Changes to a minibinder against a GNAT family N-acetyltransferase

Target, a GNAT family N-acetyltransferase from Erysipelothrix: MKLERVVYPMIRHATLEDLNILLDLDNDIEYSEMENIIKLERVLVYENEDKLIGWLRYNMFWDHIPFLNKLYILKPYRNKGIGLELMNYWETELRAMGHYLAMTSSLAEESAQHFYRKLEYQDAGSFVLPGENLEIIFVKQLGQV

Starting binder: NEKAEKLRKEAREVYVEAAKLRRKLYDELSEERRKAIEVLVQVLIELLGGTDDEEELKKALEVAKEIRERVKAPN

This is the structural model for those sequences.
């Protein structure tokens, strides 16, 4: 098969070559867990000219519902649509893998909730961990037809 | 468009199989092989995220089959 279209996607799955740079940038996850989710292809990276400028990592709520745990864009690159590109890529791949729901959460005081609401995520509850502020749970139907 | 939806479903089914196998064989695929497969994955995701154009969805199915073949190929 010959591909007539050359895609220069800035989005790809992380590999173990990305492990150390991701751990340097992401202070909310341990080495072994990042390694595991990279091997499970649950980490997407956004690269511009070989520079990692954003990443998305998820795991599985109740072992089968994709739950976004981190979406981060380096400060100089924010407000340029990169987060939206990562979310669109992720949701498209989730649909391709047969998932009909996607989940995430955000602290109620953070502006990230507005980003998810614009992407048609809906409130699905909340929780409070001891010593933490209220976390809003979001869910989106991925177009099961 | 019923034909477009059938092609999309078929491409997704082939990709699900290929993706499961790629994860199972993670340690057995060389870095060069993984990079080549990832280019095809990027193309597939863009095609599946696009319009319901029948010709583009036929390409998506072909790309999904190519991914599966490359994951299965001996090193």
């Amino acid at each position: 098969m010959k591909l007539e279209r050359v895609v220069y996607p800035m989005i790809r799955h992380a590999t173990l070559e990305d492990l150390n740079i991701l751990l340097d940038l992401d202070n909310d996850i341990e080495y072994s867990e990042m390694e595991n989710i990279i091997k499970l292809e649950r980490v997407l990276v956004y690269e511009n000219e070989d520079k990692l400028i954003g990443w998305l990592r998820y795991n599985m709520f109740w072992d089968h519902i994709p739950f976004l745990n981190k979406l981060y864009i380096l400060k100089p690159y924010r407000n340029k649509g990169i987060g939206l590109e990562l979310m669109n890529y992720w949701e498209t791949e989730l649909r391709a893998m047969g998932h009909y729901l996607a989940m995430t959460s955000s602290l109620a005081e953070e502006s990230a909730q507005h980003f998810y609401r614009k992407l048609e995520y809906q409130d699905a509850g909340s929780f409070v961990l001891p010593g933490e502020n209220l976390e809003i749970i979001f869910v989106k139907q991925l177009g099961q037809v | 468009n019923e034909k477009a939806e059938k092609l999309r479903k078929e491409a997704r089914e082939v990709y699900v199989e290929a993706a499961k196998l790629r994860r199972k064989l993670y340690d057995e695929l060389s870095e060069e092989r993984r990079k080549a497969i990832e280019v095809l994955v990027q193309v597939l995701i863009e095609l599946l995220g696009g319009t319901d154009d029948e010709e583009e969805l036929k390409k998506a199915l072909e790309v999904a089959k190519e991914i599966r073949e490359r994951v299965k190929a001996p090193n």

All structures and binding effects described here were computed, and none was measured.

Mutant 1. E38Q was predicted to bind far worse than the starting design. Binder Glu38, in helix 2, had rested against target Arg12 and His13 and hydrogen-bonded to both the side chain and backbone of His13. With glutamine, the binder could not be placed reliably on the target. The shape hardly changed, so the charge or hydrogen-bond acceptors of the carboxylate probably mattered.

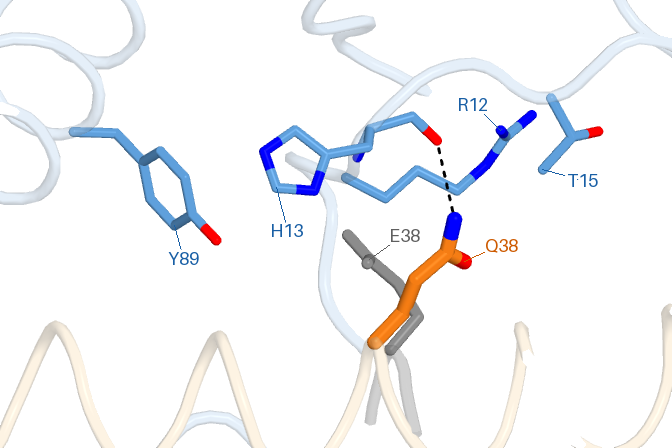
E38Q with target Arg12, His13, Thr15 and Tyr89, showing the old side chain in gray, the new one in orange and target residues in blue. Here and below, any dashes link polar atoms that lie close in one sampled model; the text counts only contacts that most of the models share.

Mutant 2. A4V+R22Y+Q42V+V63R ranked far worse, and its binding mode was uncertain. Binder Arg22 had formed a salt bridge with target Glu41, and binder Gln42 a hydrogen bond to the backbone of target Ile11. Neither replacement could reproduce that chemistry. Binder Val63 had touched target Met1, while Ala4 had no stable partner. No single change could be blamed.

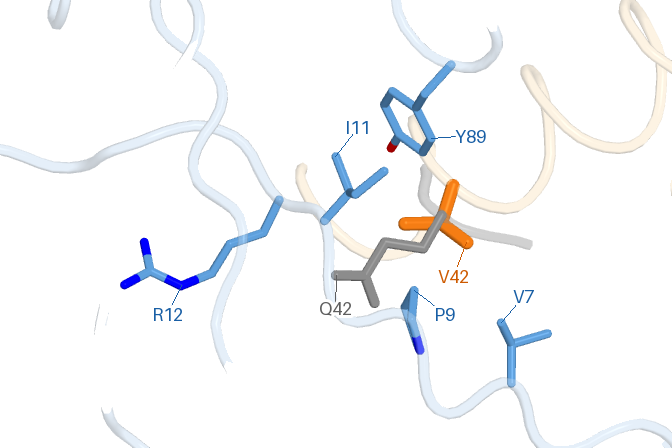
Q42V laid onto the earlier pose, with target Val7, Pro9, Ile11, Arg12 and Tyr89.

Mutant 3. L40K was predicted to be strongly deleterious. Binder Leu40 had only grazed target Leu3, so its contacts did not explain why the mutant lacked a dependable pose. The leucine may have supported the binder's own helical bundle, a role poorly suited to a charged side chain.

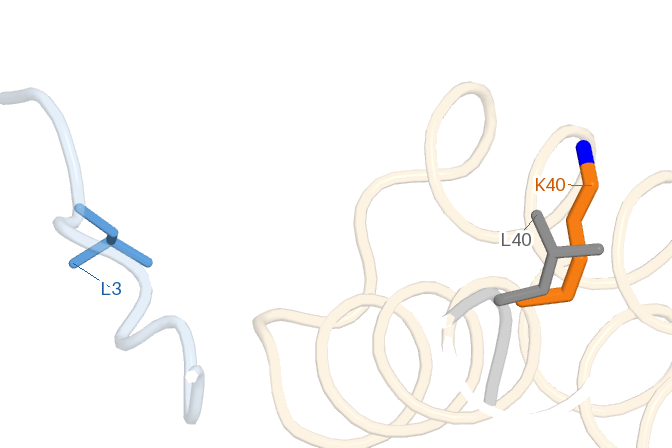
L40K with target Leu3.

Mutant 4. Y26I+E46K+E62D+V63I was predicted to bind much worse, with no clear placement on the target. Binder Tyr26 had lain against target Leu16 and Lys39 and hydrogen-bonded to the Leu16 backbone, which an isoleucine side chain cannot do. E46K reversed the charge that had paired with target Arg5. The conservative changes in helix 3 affected residues beside target Met1. Their separate effects were unresolved.

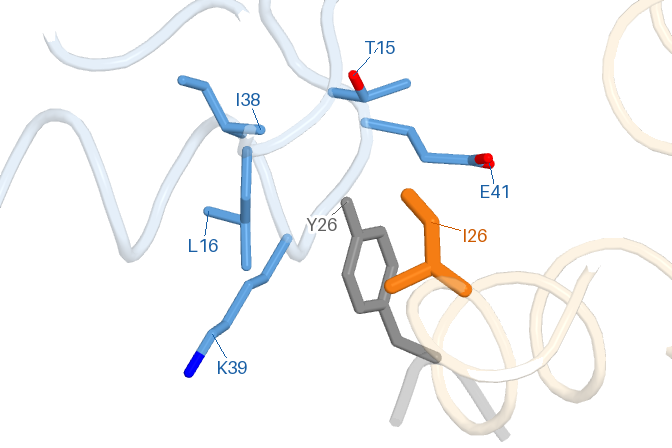
Y26I with target Thr15, Leu16, Ile38, Lys39 and Glu41.

Mutant 5. I45T ranked far below the incumbent. Binder Ile45 had nestled against Tyr89, Thr92 and Glu93 on a target helix, and the mutant yielded no trustworthy complex. Threonine keeps the branching of isoleucine but is smaller and more polar, which suggested that this patch needed a larger nonpolar surface.

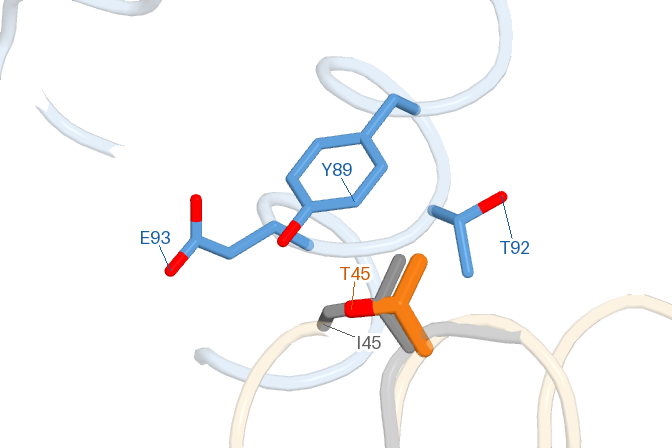
I45T laid onto the earlier pose, with target Tyr89, Thr92 and Glu93.

Mutant 6. Y26Q+E31L+I45R+E66D was also predicted to bind far worse, again without a settled pose. It removed the binder's aromatic ring from target Leu16 and Lys39 and put a charge at the nonpolar position facing target Tyr89. Any gain from removing binder Glu31, which sat near the like-charged target Glu17, could not be seen in this combination. Binder Glu66 had made no lasting contact.

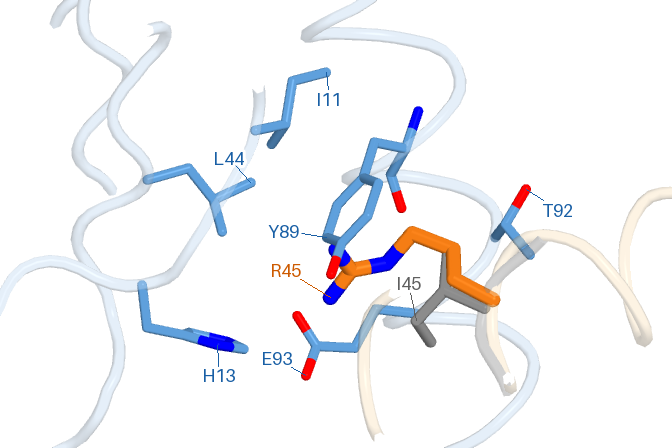
I45R laid onto the earlier pose, with target Ile11, His13, Leu44, Tyr89, Thr92 and Glu93.

Mutant 7. For R12K+Q42E+E46V+V63K, the predicted effect was severely deleterious and the pose unreliable. Binder Arg12 had leaned on target Arg95 and Ala96, and lysine kept its charge but not its flat guanidinium group. Q42E removed the side-chain donor available to the backbone of target Ile11, E46V the acid paired with target Arg5, and V63K a nonpolar neighbor of target Met1. Any of these could have contributed.

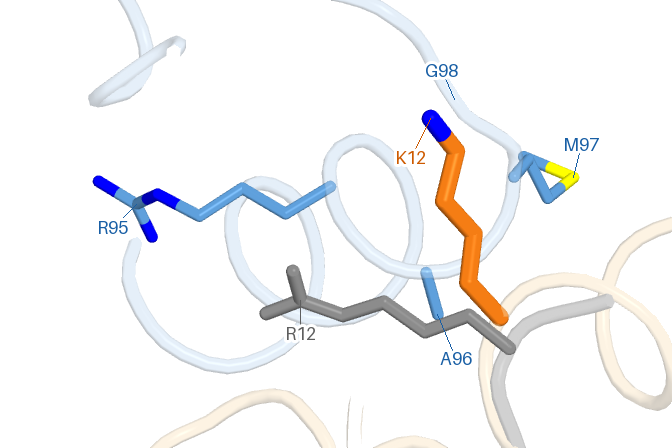
R12K laid onto the earlier pose, with target Arg95, Ala96, Met97 and Gly98.

Mutant 8. R12V+Y26V+L40F+Q42W ranked much worse. No credible complex emerged. The valines shortened binder side chains that had reached target Arg95 and Ala96 at one end of helix 1, and Leu16 and Lys39 at the other. Helix 2 gained bulky rings near target Leu3, Pro9 and Ile11. Lost contact and crowding were both plausible causes.

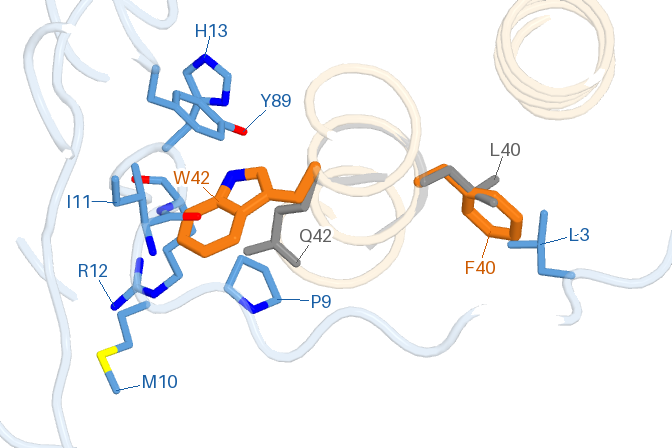
Q42W and L40F laid onto the earlier pose, with target Leu3, Pro9, Met10, Ile11, Arg12, His13 and Tyr89.

Mutant 9. E31K was predicted to bind better and replaced the starting design as the incumbent. Binder Glu31, in helix 2, had placed its negative charge beside target Glu17. Lysine kept the contact and formed a salt bridge, so the gain most likely came from turning repulsion into attraction.

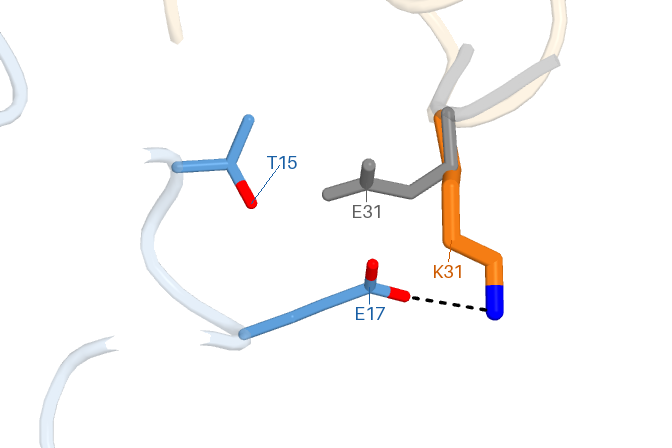
E31K with target Thr15 and Glu17.

Mutant 10. I45M was predicted to be neutral and was not kept. Binder Met45 covered target Tyr89, Thr92 and Glu93 just as isoleucine had. Taken with the threonine result, this suggested that size and hydrophobicity counted for more here than branching.

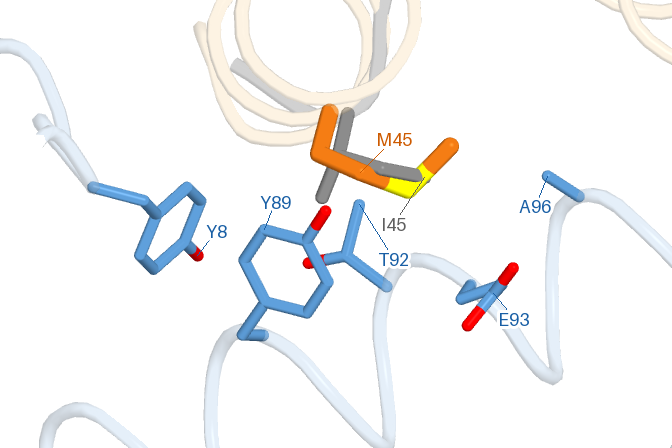
I45M with target Tyr8, Tyr89, Thr92, Glu93 and Ala96.

Mutant 11. V16Q ranked better and became the incumbent, with E31K retained. Binder Val16, in helix 1, had simply touched target Met97. Glutamine preserved that contact and added a hydrogen bond to the backbone of target Ala96. Its longer, amide-tipped side chain apparently reached a polar group that valine could not satisfy.

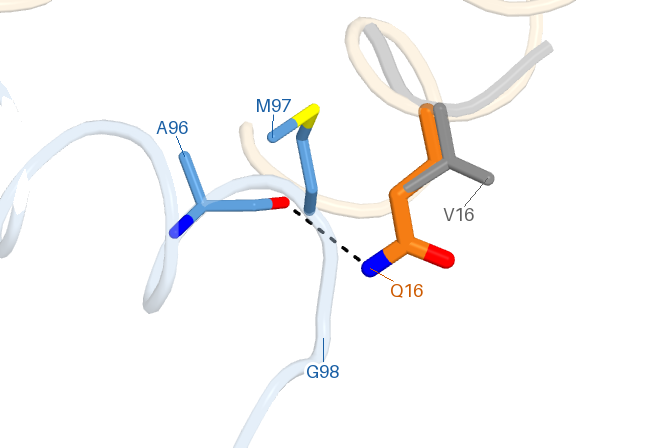
V16Q with target Ala96, Met97 and Gly98.

Mutant 12. R12F was predicted to bind far worse than the incumbent. Binder Phe12 still lay against target Arg95 and Ala96, so the contacts did not account for the drop. Arginine's polar tip or flexible reach may have mattered. Lysine and valine had been tried here only alongside other changes and could not settle the question.

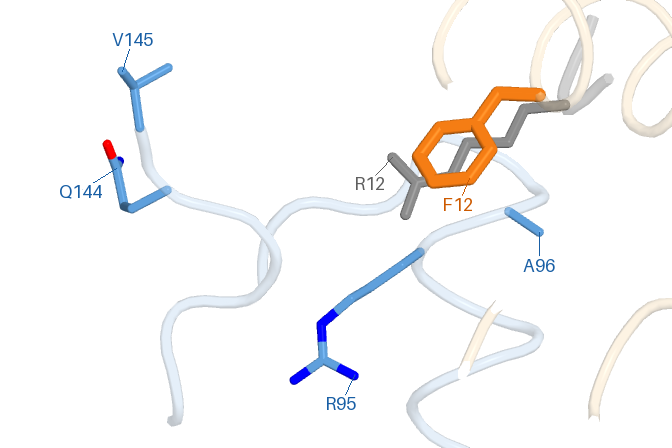
R12F with target Arg95, Ala96, Gln144 and Val145.

Mutant 13. I45M, now in the presence of Gln16, ranked about level with the incumbent and was set aside. The methionine again met target Tyr89, Thr92 and Glu93. Binder Tyr15 gained a close contact with Glu93, and binder Arg22 a salt bridge to it, but these brought no evident predicted benefit.

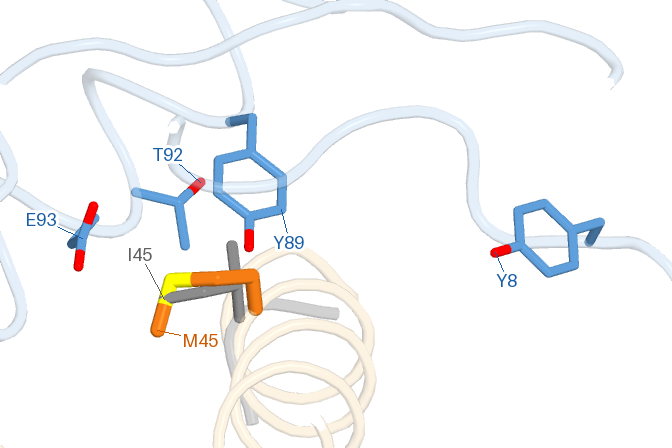
I45M with target Tyr8, Tyr89, Thr92 and Glu93.

Mutant 14. V39W left predicted binding essentially unchanged, and the incumbent stood. Binder Val39 had been only in glancing contact with target Arg5, whereas tryptophan settled against target Val6. Meanwhile binder Arg34 lost its salt bridge to target Glu41. The gain and loss may have offset each other, or both may have been unimportant.

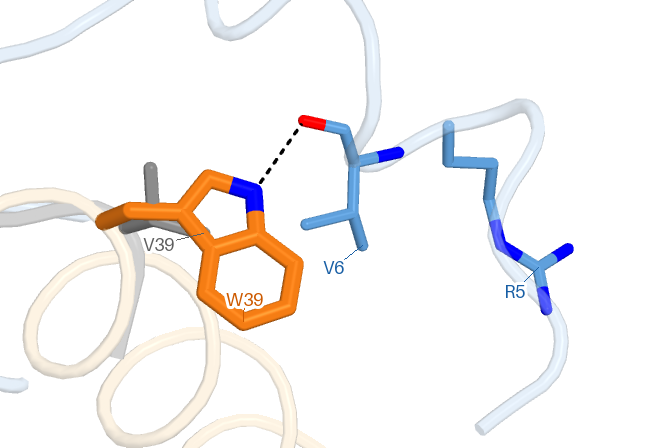
V39W with target Arg5 and Val6.

Mutant 15. Y15F+Q16E+A19N+V39R was predicted to be strongly deleterious, and the binder shifted on the target. Without its hydroxyl, binder Phe15 lost the hydrogen bond to target Glu93, and it kept its contact with Met97 but not Ala96. Binder Glu16 lost both the Ala96 backbone bond and the Met97 contact. Binder Asn19 found no stable partner, and Arg39 only brushed target Leu3 and Val6.

In the shifted pose, binder Arg12 traded its packing against target Arg95 and Ala96 for a bond to the Arg95 backbone and contact with Gly98. Binder Arg34 paired with target Glu17, and binder Arg23 left target Glu41. Losing the hydrogen-bond donors at binder positions 15 and 16 was a plausible cause, though neither loss was tested alone in this mutant.

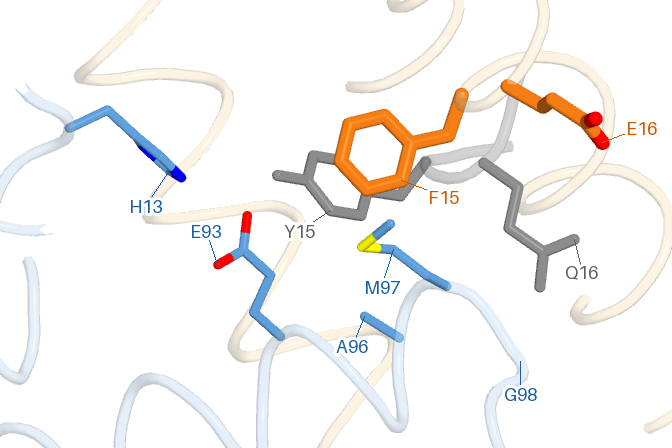
Y15F and Q16E with target His13, Glu93, Ala96, Met97 and Gly98.

Mutant 16. R8L+A19R+R23L+I45M was predicted to bind better, and all of its changes passed into the new incumbent. Binder Ala19 had scarcely reached target Glu41. Arginine formed a salt bridge with it, hydrogen-bonded to the backbone of target Leu40 and lay against target Met97. Binder Leu23 kept the contacts with target Leu40 and Glu41, Met45 kept those of isoleucine, and Leu8 stayed away from the target.

The gain came although binder Tyr15 lost contact with target Met97, binder Tyr26 its bond to the target Leu16 backbone, and binder Asp27 its salt bridge to target Lys39. Arg19 offered the most visible explanation, and I45M alone had been neutral, but the credit belonged to the combination.

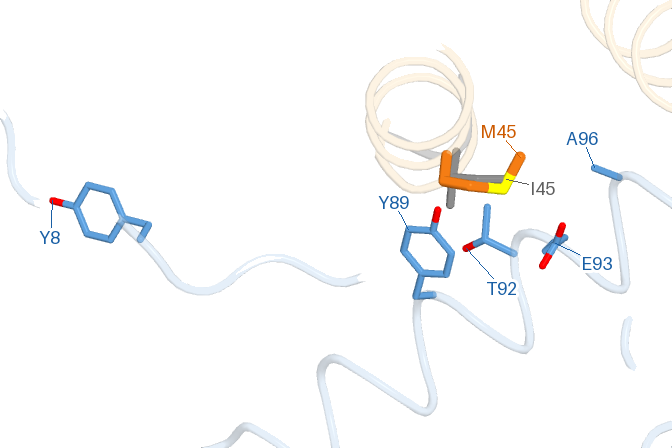
I45M with target Tyr8, Tyr89, Thr92, Glu93 and Ala96.

Mutant 17. V41K ranked worse and was dropped. Binder Val41 had made slight contact with target His13 and Tyr89. Lysine pressed against His13 and formed a salt bridge with target Glu41, while binder Tyr15 and Val39 gained contacts with target Glu93 and Met10, respectively. However, binder Glu38 now sat near the like-charged target Glu41. That repulsion, or the cost of partly burying a lysine, may have outweighed the additions.

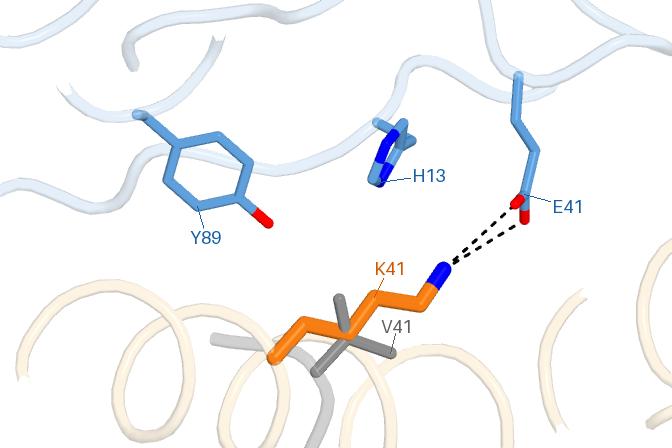
V41K with target His13, Glu41 and Tyr89.

Mutant 18. K3E was predicted to be neutral and was not adopted. Neither residue at this position, near the start of binder helix 1, engaged the target. A salt bridge between binder Arg34 and target Glu41 reappeared without a noticeable effect on rank.

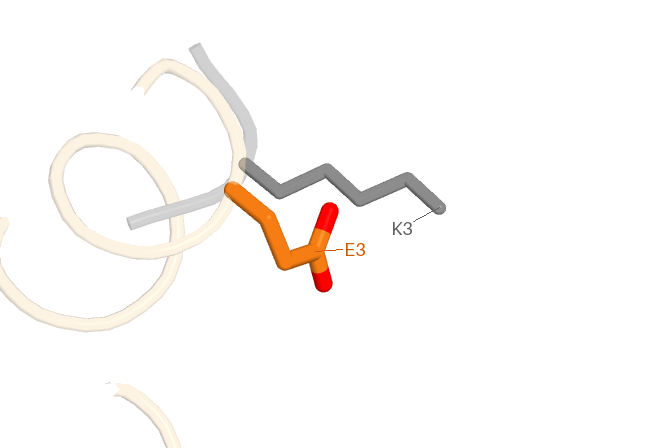
K3E, with no target residue close enough to be drawn.

The best design overall was mutant 16, which carried R8L+V16Q+A19R+R23L+E31K+I45M. It was predicted to bind far better than the starting design, and its interface was modelled with confidence.

Final binder: NEKAEKLLKEAREVYQEARKLRLKLYDELSKERRKAIEVLVQVLMELLGGTDDEEELKKALEVAKEIRERVKAPN

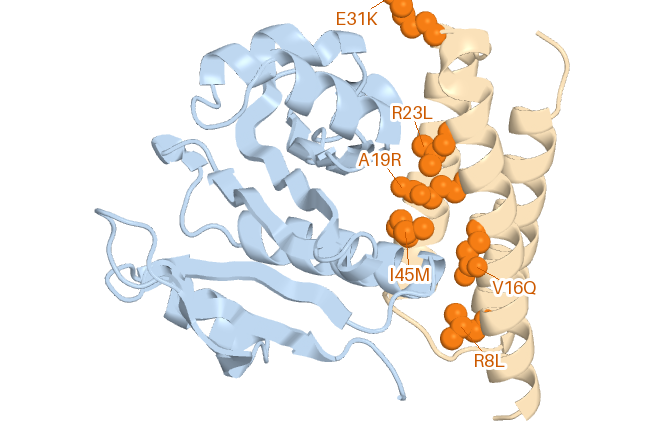
The final complex, with the target in pale blue, the binder in pale orange and side chains that differ from the start as orange spheres.

The predictions favored a binder that met the target's acidic residues with positive charge: Lys31 opposite target Glu17, and Arg19 and Arg22 around target Glu41. Along helix 1 they also favored Arg12 against target Arg95 and Ala96, and hydrogen-bond donors at Tyr15 and Gln16 for target Glu93 and the Ala96 backbone. Binder Leu23 and Tyr26 covered target Leu40, Leu16 and Lys39. In helix 2, the preferred residues were Glu38 for target His13, Gln42 for the target Ile11 backbone, and isoleucine or methionine at position 45 for the patch around target Tyr89. Support for binder positions 15, 19, 22, 23, 26 and 42 came only from contacts and combined changes.

The predictions disfavored an acid facing target Glu17 and, in the binder, glutamine at 38, phenylalanine at 12, a small polar residue at 45, and lysine at 40 or 41. An added salt bridge or a larger side chain did not by itself improve predicted binding. The gains from single changes came where an existing contact was kept and a matching charge or hydrogen bond was added to it.